# A minibinder on the sheet of ATP synthase subunit epsilon

The binder covers a face of bacterial F0F1 ATP synthase subunit epsilon made mostly of β-strands, with hydrophobic side chains in the middle and charged ones around the rim. The binder has 64 residues and lays two helices across this face.

Target: MILRILLPTAKFLEEKVAKIKGEGLEGEFCLKPRHIDYSTALSPGIFSYITANGKEHFLAIDQGILVKQGDEVMIATRSTVAGELGQLNREVENMLIEKQEREKQGRSAVAKLEIGFIKRFLEFSHRS

Starting binder: NNGDSEEERKRRLTRAFDRMVREATRLIVAAVAAEGVDGDLSDRLKQRAIRVAARRIRETERQL

In silico complex, binder last:
């Protein structure tokens, strides 16, 4: 399984991995090569992956998306930091603080409006 | 003004990147919202999100 992590103007990582763990919109996920195709939005959080040699690596991953299509797992995120698990908690806290500031400035209200629109659209589609 | 052109290219790439992430996020959120209401629609939205995000990520990578 190939993990690819893309930043806005650079590739961060491309590596063969046996397993990926993290948290998506529907809860914790664990991706292995035979996992079905999958997608989720990401909030700032800690990810781990196990390389082919069995070593576990940790990343702080910012807001973005994750997609598994076949043997490829692609992450598009604004920023990521590799490091030791204890050190990464600060990086995630900083990402969350910045996300909370964006939400106070109305970005969260836009997301809620879009969800409400989608739900009304689904209810309309059921009536036909 | 090659420096201005490169900096403007990076800004353009970043805006395109942000739009792509927002578009894919909307589809994923819609698919989750459709769960338990219209399972067929939820599945279609998930498949569309996968195709859109995968294609756009690969396209963006080629431009780096």
């Amino acid at each position: 399984m190939i993990l690819r992590i893309l930043l806005p103007t650079a590739k961060f990582l491309e590596e063969k991995v046996a397993k990926i763990k993290g948290e998506g919109l529907e809860g914790e996920f664990c991706l292995k090569p035979r996992h079905i195709d999958y997608s989720t939005a990401l909030s700032p959080g800690i990810f781990s992956y196990i390389t082919a040699n069995g070593k576990e690596h940790f990343l702080a991953i910012d807001q973005g998306i994750l997609v598994k299509q076949g043997d490829e797992v692609m992450i598009a995120t604004r920023s990521t930091v590799a490091g030791e698990l204890g050190q990464l908690n600060r990086e995630v806290e900083n990402m969350l603080i910045e996300k909370q500031e964006r939400e106070k400035q109305g970005r969260s209200a836009v997301a809620k409006l879009e969800i409400g629109f989608i739900k009304r659209f689904l209810e309309f589609s059921h009536r036909s | 003004n090659n420096g201005d052109s490169e900096e403007e290219r990076k800004r353009r790439l970043t805006r395109a990147f942000d739009r792509m992430v927002r578009e894919a996020t909307r589809l994923i959120v819609a698919a989750v919202a459709a769960e338990g209401v219209d399972g067929d629609l939820s599945d279609r939205l998930k498949q569309r999100a996968i195709r859109v995000a995968a294609r756009r990520i690969r396209e963006t990578e080629r431009q780096l």

All structures and outcomes here are computed, not measured. Each mutant carries substitutions in the binder and is compared with the reference, the best design so far, beginning with the starting binder.

## 1. Arg58Thr and Leu64Ala

Carrying Arg58Thr and Leu64Ala, the binder is probably far weaker than the reference. Arg58, on helix 2, normally pairs with target Glu72, hydrogen-bonds to Gln69 and rests against Met74. Terminal Leu64 covers target Leu6, Thr9 and Ala10. Shorter side chains plausibly lose that reach, but the mutant cannot be placed reliably.

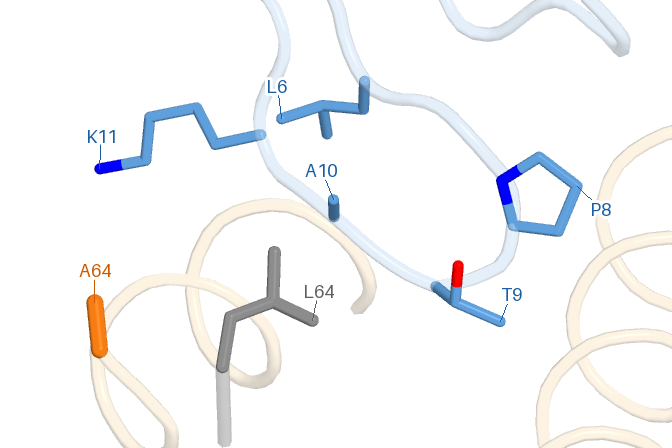
Leu64Ala near target Leu6, Thr9 and Ala10, with the old side chain gray, the new one orange and target residues blue. Only one of the repeated predictions is pictured each time, with dashes for its possible hydrogen bonds; some don't hold up in repeat predictions, and the text doesn't count them.

## 2. Leu41Met

The Leu41Met variant is predicted to bind better and becomes the reference. Leu41, on helix 2, touches target Leu122, whereas methionine finds no lasting partner. Elsewhere, binder Ile28 gains target Ile65, and binder Lys46 forms a salt bridge with target Glu26, so the benefit may be indirect.

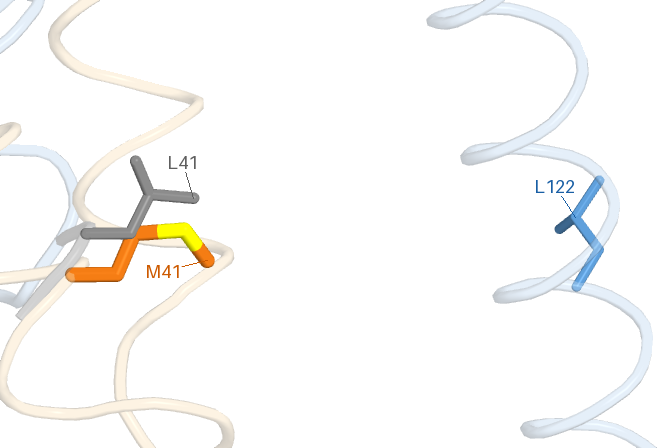
Leu41Met and target Leu122.

## 3. Phe17Tyr

The Phe17Tyr form is expected to grip far less tightly. Phe17, on helix 1, nestles among target Leu6, Leu7, Pro8, Ala76 and Thr77. Tyrosine keeps only Pro8, the binder shifts, and contacts at binder Ile57, Glu61 and Leu64 are lost. This largely nonpolar pocket seems unable to accommodate the added hydroxyl.

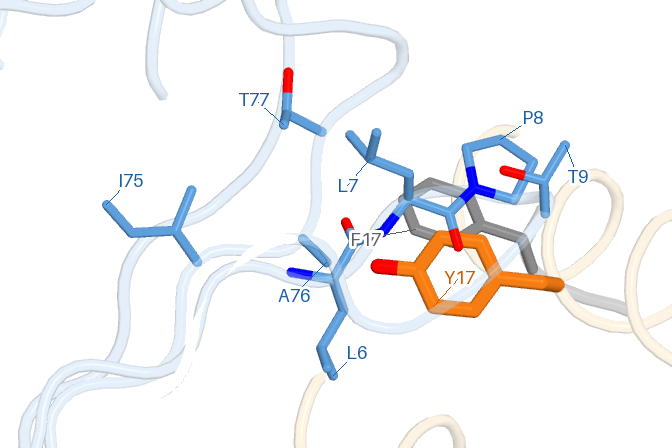
Phe17Tyr with target Leu6, Leu7, Pro8, Ala76 and Thr77.

## 4. Val32Ile and Glu35Ile

Val32Ile with Glu35Ile leaves predicted affinity about level. On helix 1, Ile32 adds target Leu25 to valine's contact with Glu26, while Ile35 removes a negative charge near Glu26 and only grazes it. Binder Lys46 loses its salt bridge, perhaps offsetting any benefit.

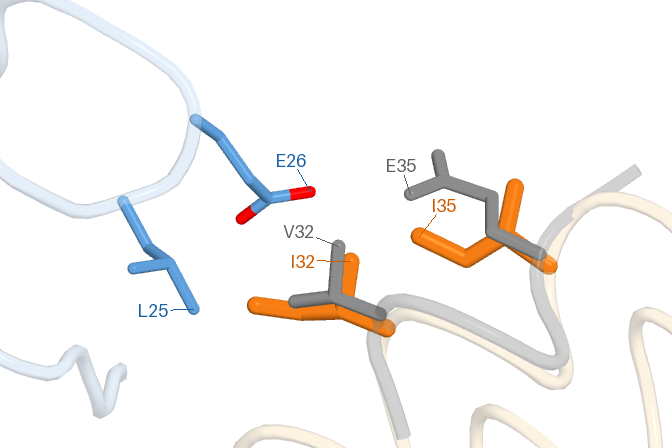
Val32Ile and Glu35Ile beside target Leu25 and Glu26.

## 5. Phe17His and Arg58Phe

In this binder, Phe17His and Arg58Phe sharply reduce predicted binding, leaving no dependable model of the complex. Histidine brings polarity to the pocket by target Pro8, and phenylalanine cannot replace arginine's polar bonds to target Gln69 and Glu72. Either could be responsible.

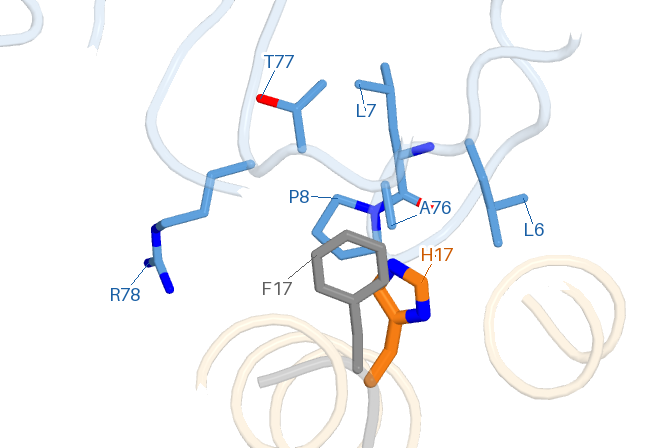
Phe17His, overlaid on the earlier design's pose, with target Leu6, Pro8 and Ala76.

## 6. Ala24Ser and Glu61Leu

Carrying Ala24Ser and Glu61Leu, the binder probably binds much like the reference. Ala24, on helix 1, contacts target Ile65, which serine only brushes. On helix 2, Leu61 gives up glutamate's salt bridges to target Arg4 and Lys11, but lies against Leu6 and Lys11 and ends the like-charge approach to Glu14. These effects may balance.

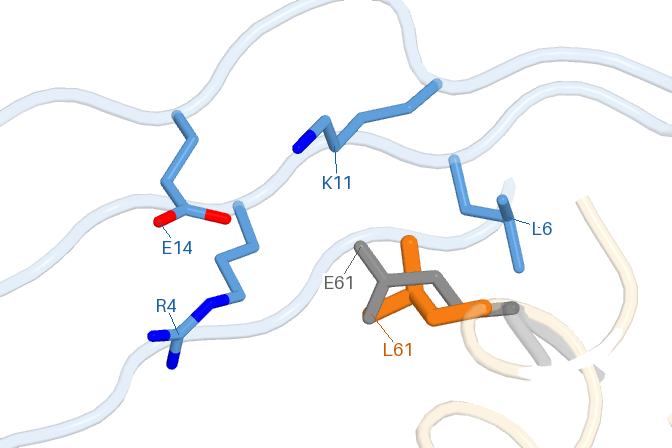
Glu61Leu among target Arg4, Leu6, Lys11 and Glu14.

## 7. Ile50Phe

The Ile50Phe variant is predicted to bind far worse. Ile50, on helix 2, fits against target Asp37, Tyr38, Val67 and Gln69. The ring leaves Asp37 and Tyr38 for Lys68 and Met74, and the binder moves, breaking the Lys46 salt bridge and Arg58's hydrogen bond. Phenylalanine appears to be the wrong shape here.

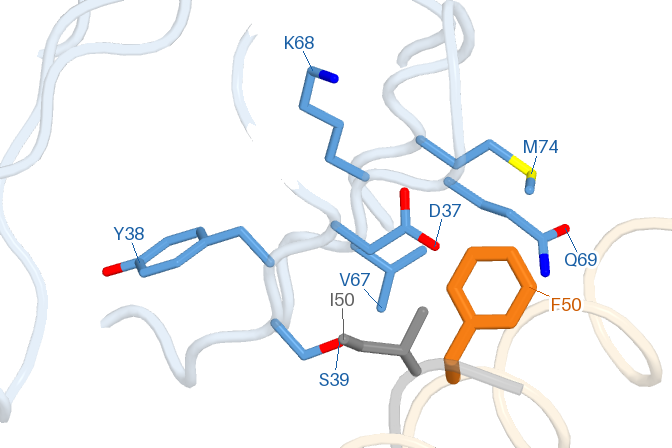
Ile50Phe with target Asp37, Tyr38, Val67, Lys68, Gln69 and Met74.

## 8. Asp18Phe and Ile50Lys

The form with Asp18Phe and Ile50Lys is expected to hold far less tightly. Its placement is uncertain, so the reasons are conjecture: phenylalanine cannot make Asp18's salt bridge from helix 1 to target Arg78, and lysine brings a charge to the site beside target Val67.

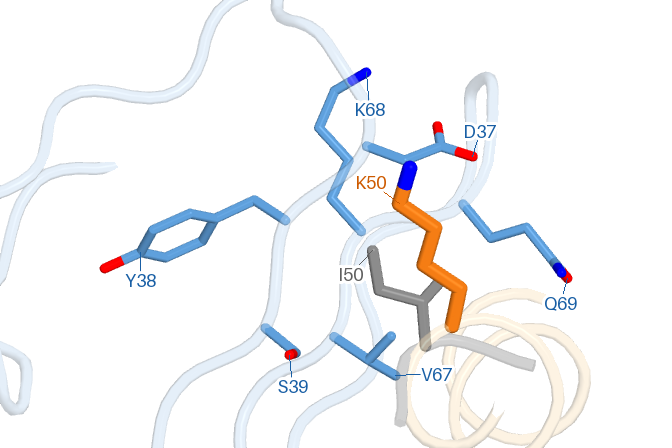
Ile50Lys, overlaid on the earlier design's pose, near target Asp37, Tyr38 and Val67.

## 9. Ile50Leu and Arg58Lys

Ile50Leu with Arg58Lys severely compromises predicted affinity. Leucine retains only target Val67. Lysine keeps target Glu72 and Met74 but loses the hydrogen bond to Gln69, and binder Phe17 slips off target Leu6. Both substitutions preserve general chemistry, suggesting that precise shape matters at one or both positions.

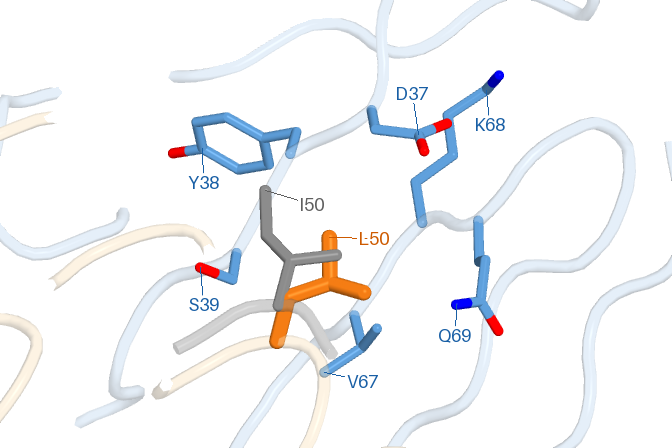
Ile50Leu, with the old binder overlaid on the new pose, near target Tyr38, Val67 and Gln69.

## 10. Met20Lys and Glu61Leu

In this binder, Met20Lys and Glu61Leu reduce predicted binding. Met20, on helix 1, skims target Ile65 and Ala76, while lysine makes no consistent contact. Leu61 touches only target Leu6, which binder Phe17 and Leu64 both lose. Glu61Leu is tolerated in mutant 6, casting suspicion on a charge near the hydrophobic center, though Met20Lys is never tested alone.

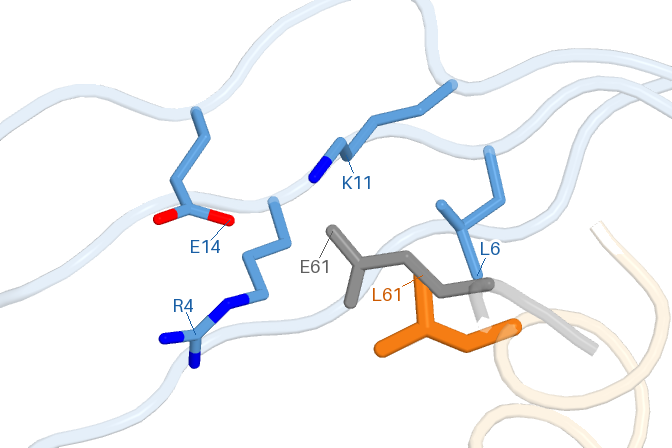
Glu61Leu with target Arg4, Leu6, Lys11 and Glu14.

## 11. Phe17Ser and Leu64Val

Carrying Phe17Ser and Leu64Val, the binder is probably much weaker. No trustworthy arrangement emerges. Serine would leave the Phe17 pocket largely empty, and valine offers less cover for target Leu6, Thr9 and Ala10.

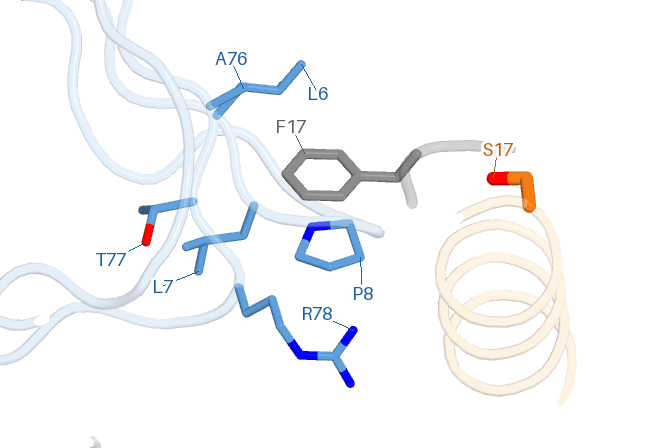
Phe17Ser, overlaid on the earlier design's pose, with target Leu6, Pro8 and Ala76.

## 12. Asp18Ser and Ile28His

The variant with Asp18Ser and Ile28His shows no predicted gain or loss. Serine gives up the salt bridge to target Arg78. On helix 1, His28 keeps isoleucine's contact with target Thr40, drops Ile65, and hydrogen-bonds to Glu26 and to the side chain and backbone of Ser39. These bonds may compensate for the losses, which include binder Lys46's salt bridge.

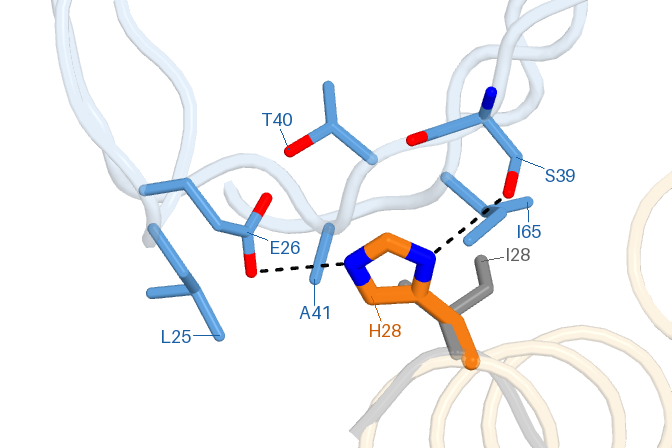
Ile28His with target Glu26, Ser39, Thr40 and Ile65.

## 13. Phe17Val and Arg58Ile

The form with Phe17Val and Arg58Ile is expected to grip far more weakly, and its position on the target is unresolved. Valine is hydrophobic but probably too small for the pocket, while isoleucine offers no charge to target Glu72. Their effects cannot be separated.

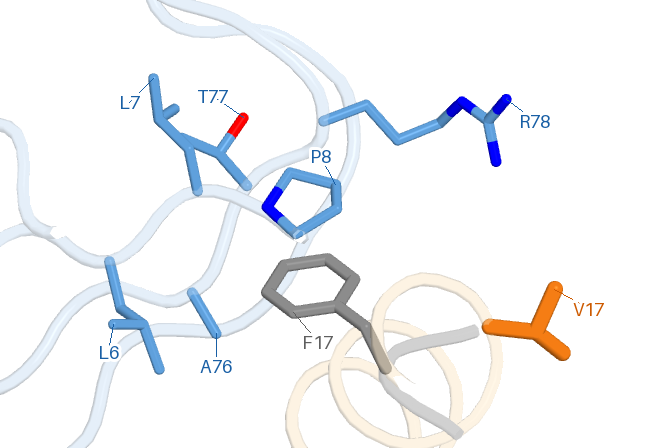
Phe17Val, overlaid on the earlier design's pose, with target Leu6, Pro8 and Ala76.

## 14. Glu35Arg

Glu35Arg leaves predicted affinity essentially unchanged. It turns a like-charge approach to target Glu26 into a salt bridge. The pair may be worth little because water competes for charges at the rim.

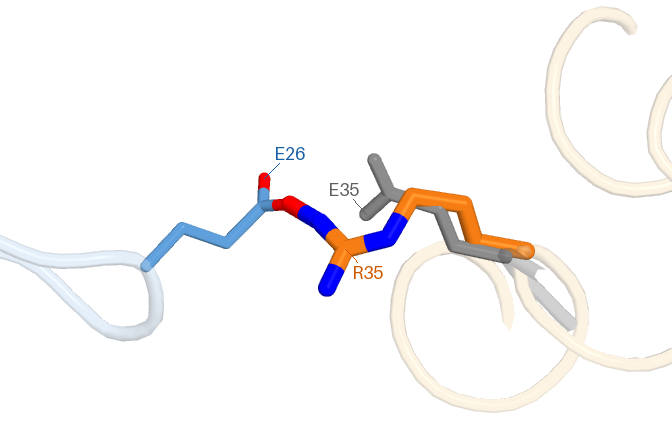
Glu35Arg facing target Glu26.

## 15. Leu64Tyr

In this binder, Leu64Tyr does not appreciably alter predicted binding. Tyrosine keeps leucine's partners, adds target Pro8 and Lys11, and hydrogen-bonds to the backbone of Leu7. The terminus evidently has room for a ring, but the contacts do not explain why nothing is gained.

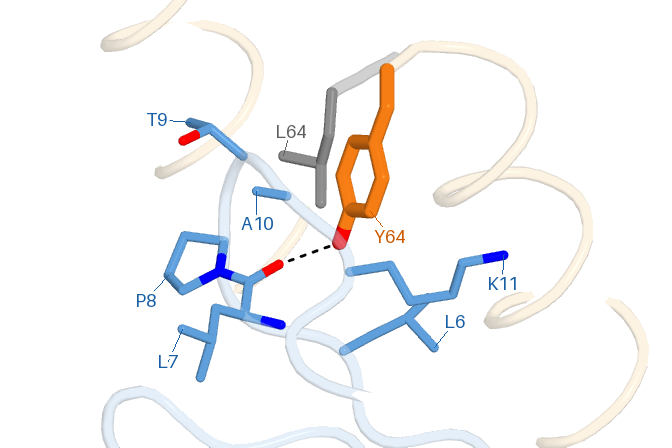
Leu64Tyr along target Leu6 through Lys11.

## 16. Val32Ala and Glu61Asp

Carrying Val32Ala and Glu61Asp, the binder is probably weaker. Alanine only grazes target Leu25 and Glu26. Aspartate keeps the Lys11 salt bridge and remains near Glu14, but loses target Arg4 and Leu6. Binder Ile28 and Ile57 also leave target Ile65, and the Lys46 salt bridge goes. Lost nonpolar contact may matter more than Arg4, which mutant 6 does without.

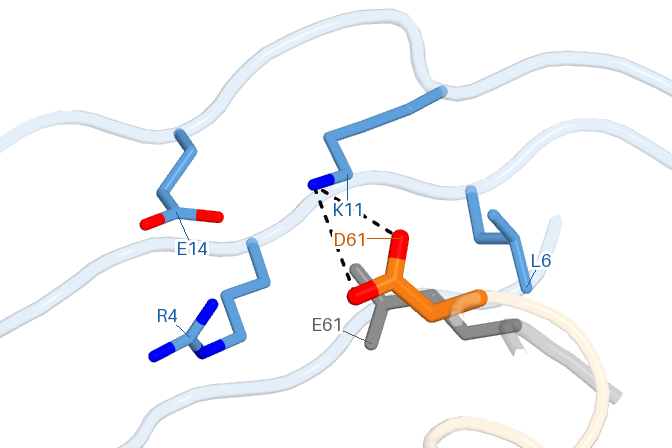
Glu61Asp with target Arg4, Leu6, Lys11 and Glu14.

## 17. Ala24Ser and Ala30Glu

The variant with Ala24Ser and Ala30Glu is predicted to bind better and becomes the reference. Ser24 again touches target Ile65 only lightly, and neither alanine nor glutamate at position 30, on helix 1, has a persistent target partner. The contacts do not explain the gain, and neither substitution is tested alone.

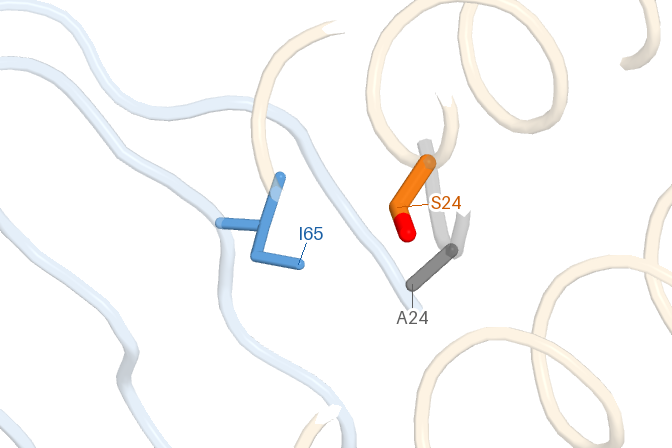
Ala24Ser beside target Ile65.

## The resulting design

The best design carries Leu41Met, Ala24Ser and Ala30Glu. It is predicted to bind better than the starting binder, and its interface is modelled with confidence.

Final binder: NNGDSEEERKRRLTRAFDRMVRESTRLIVEAVAAEGVDGDMSDRLKQRAIRVAARRIRETERQL

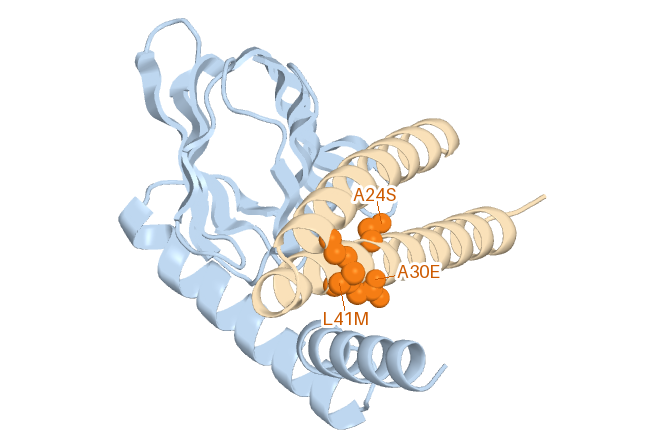
The final complex, with the target pale blue, the binder pale orange and side chains that differ from the start as orange spheres.

## What this target wants

The predictions favor phenylalanine at binder position 17, in the pocket by target Leu6, Pro8 and Ala76, and isoleucine at 50, against target Tyr38 and Val67. Even a single aromatic substitution at either is very costly. They also favor arginine at 58, reaching target Gln69 and Glu72, although it is only ever changed alongside another residue. Binder Ile57, never varied, covers target Ile65, Met74 and Ala76.

The edges are more permissive in the models. Binder position 64 accepts leucine or tyrosine and 35 accepts either charge, while histidine at 28 and leucine at 61 each appear in a neutral double mutant. Extra polar bonds at these edges bring no net predicted gain, and the retained substitutions all lie where direct contact is slight or absent.

The predictions argue for preserving the fit at 17, 50 and 58 and, more tentatively, for avoiding lysine at 20 and shorter side chains at 32, 61 and 64.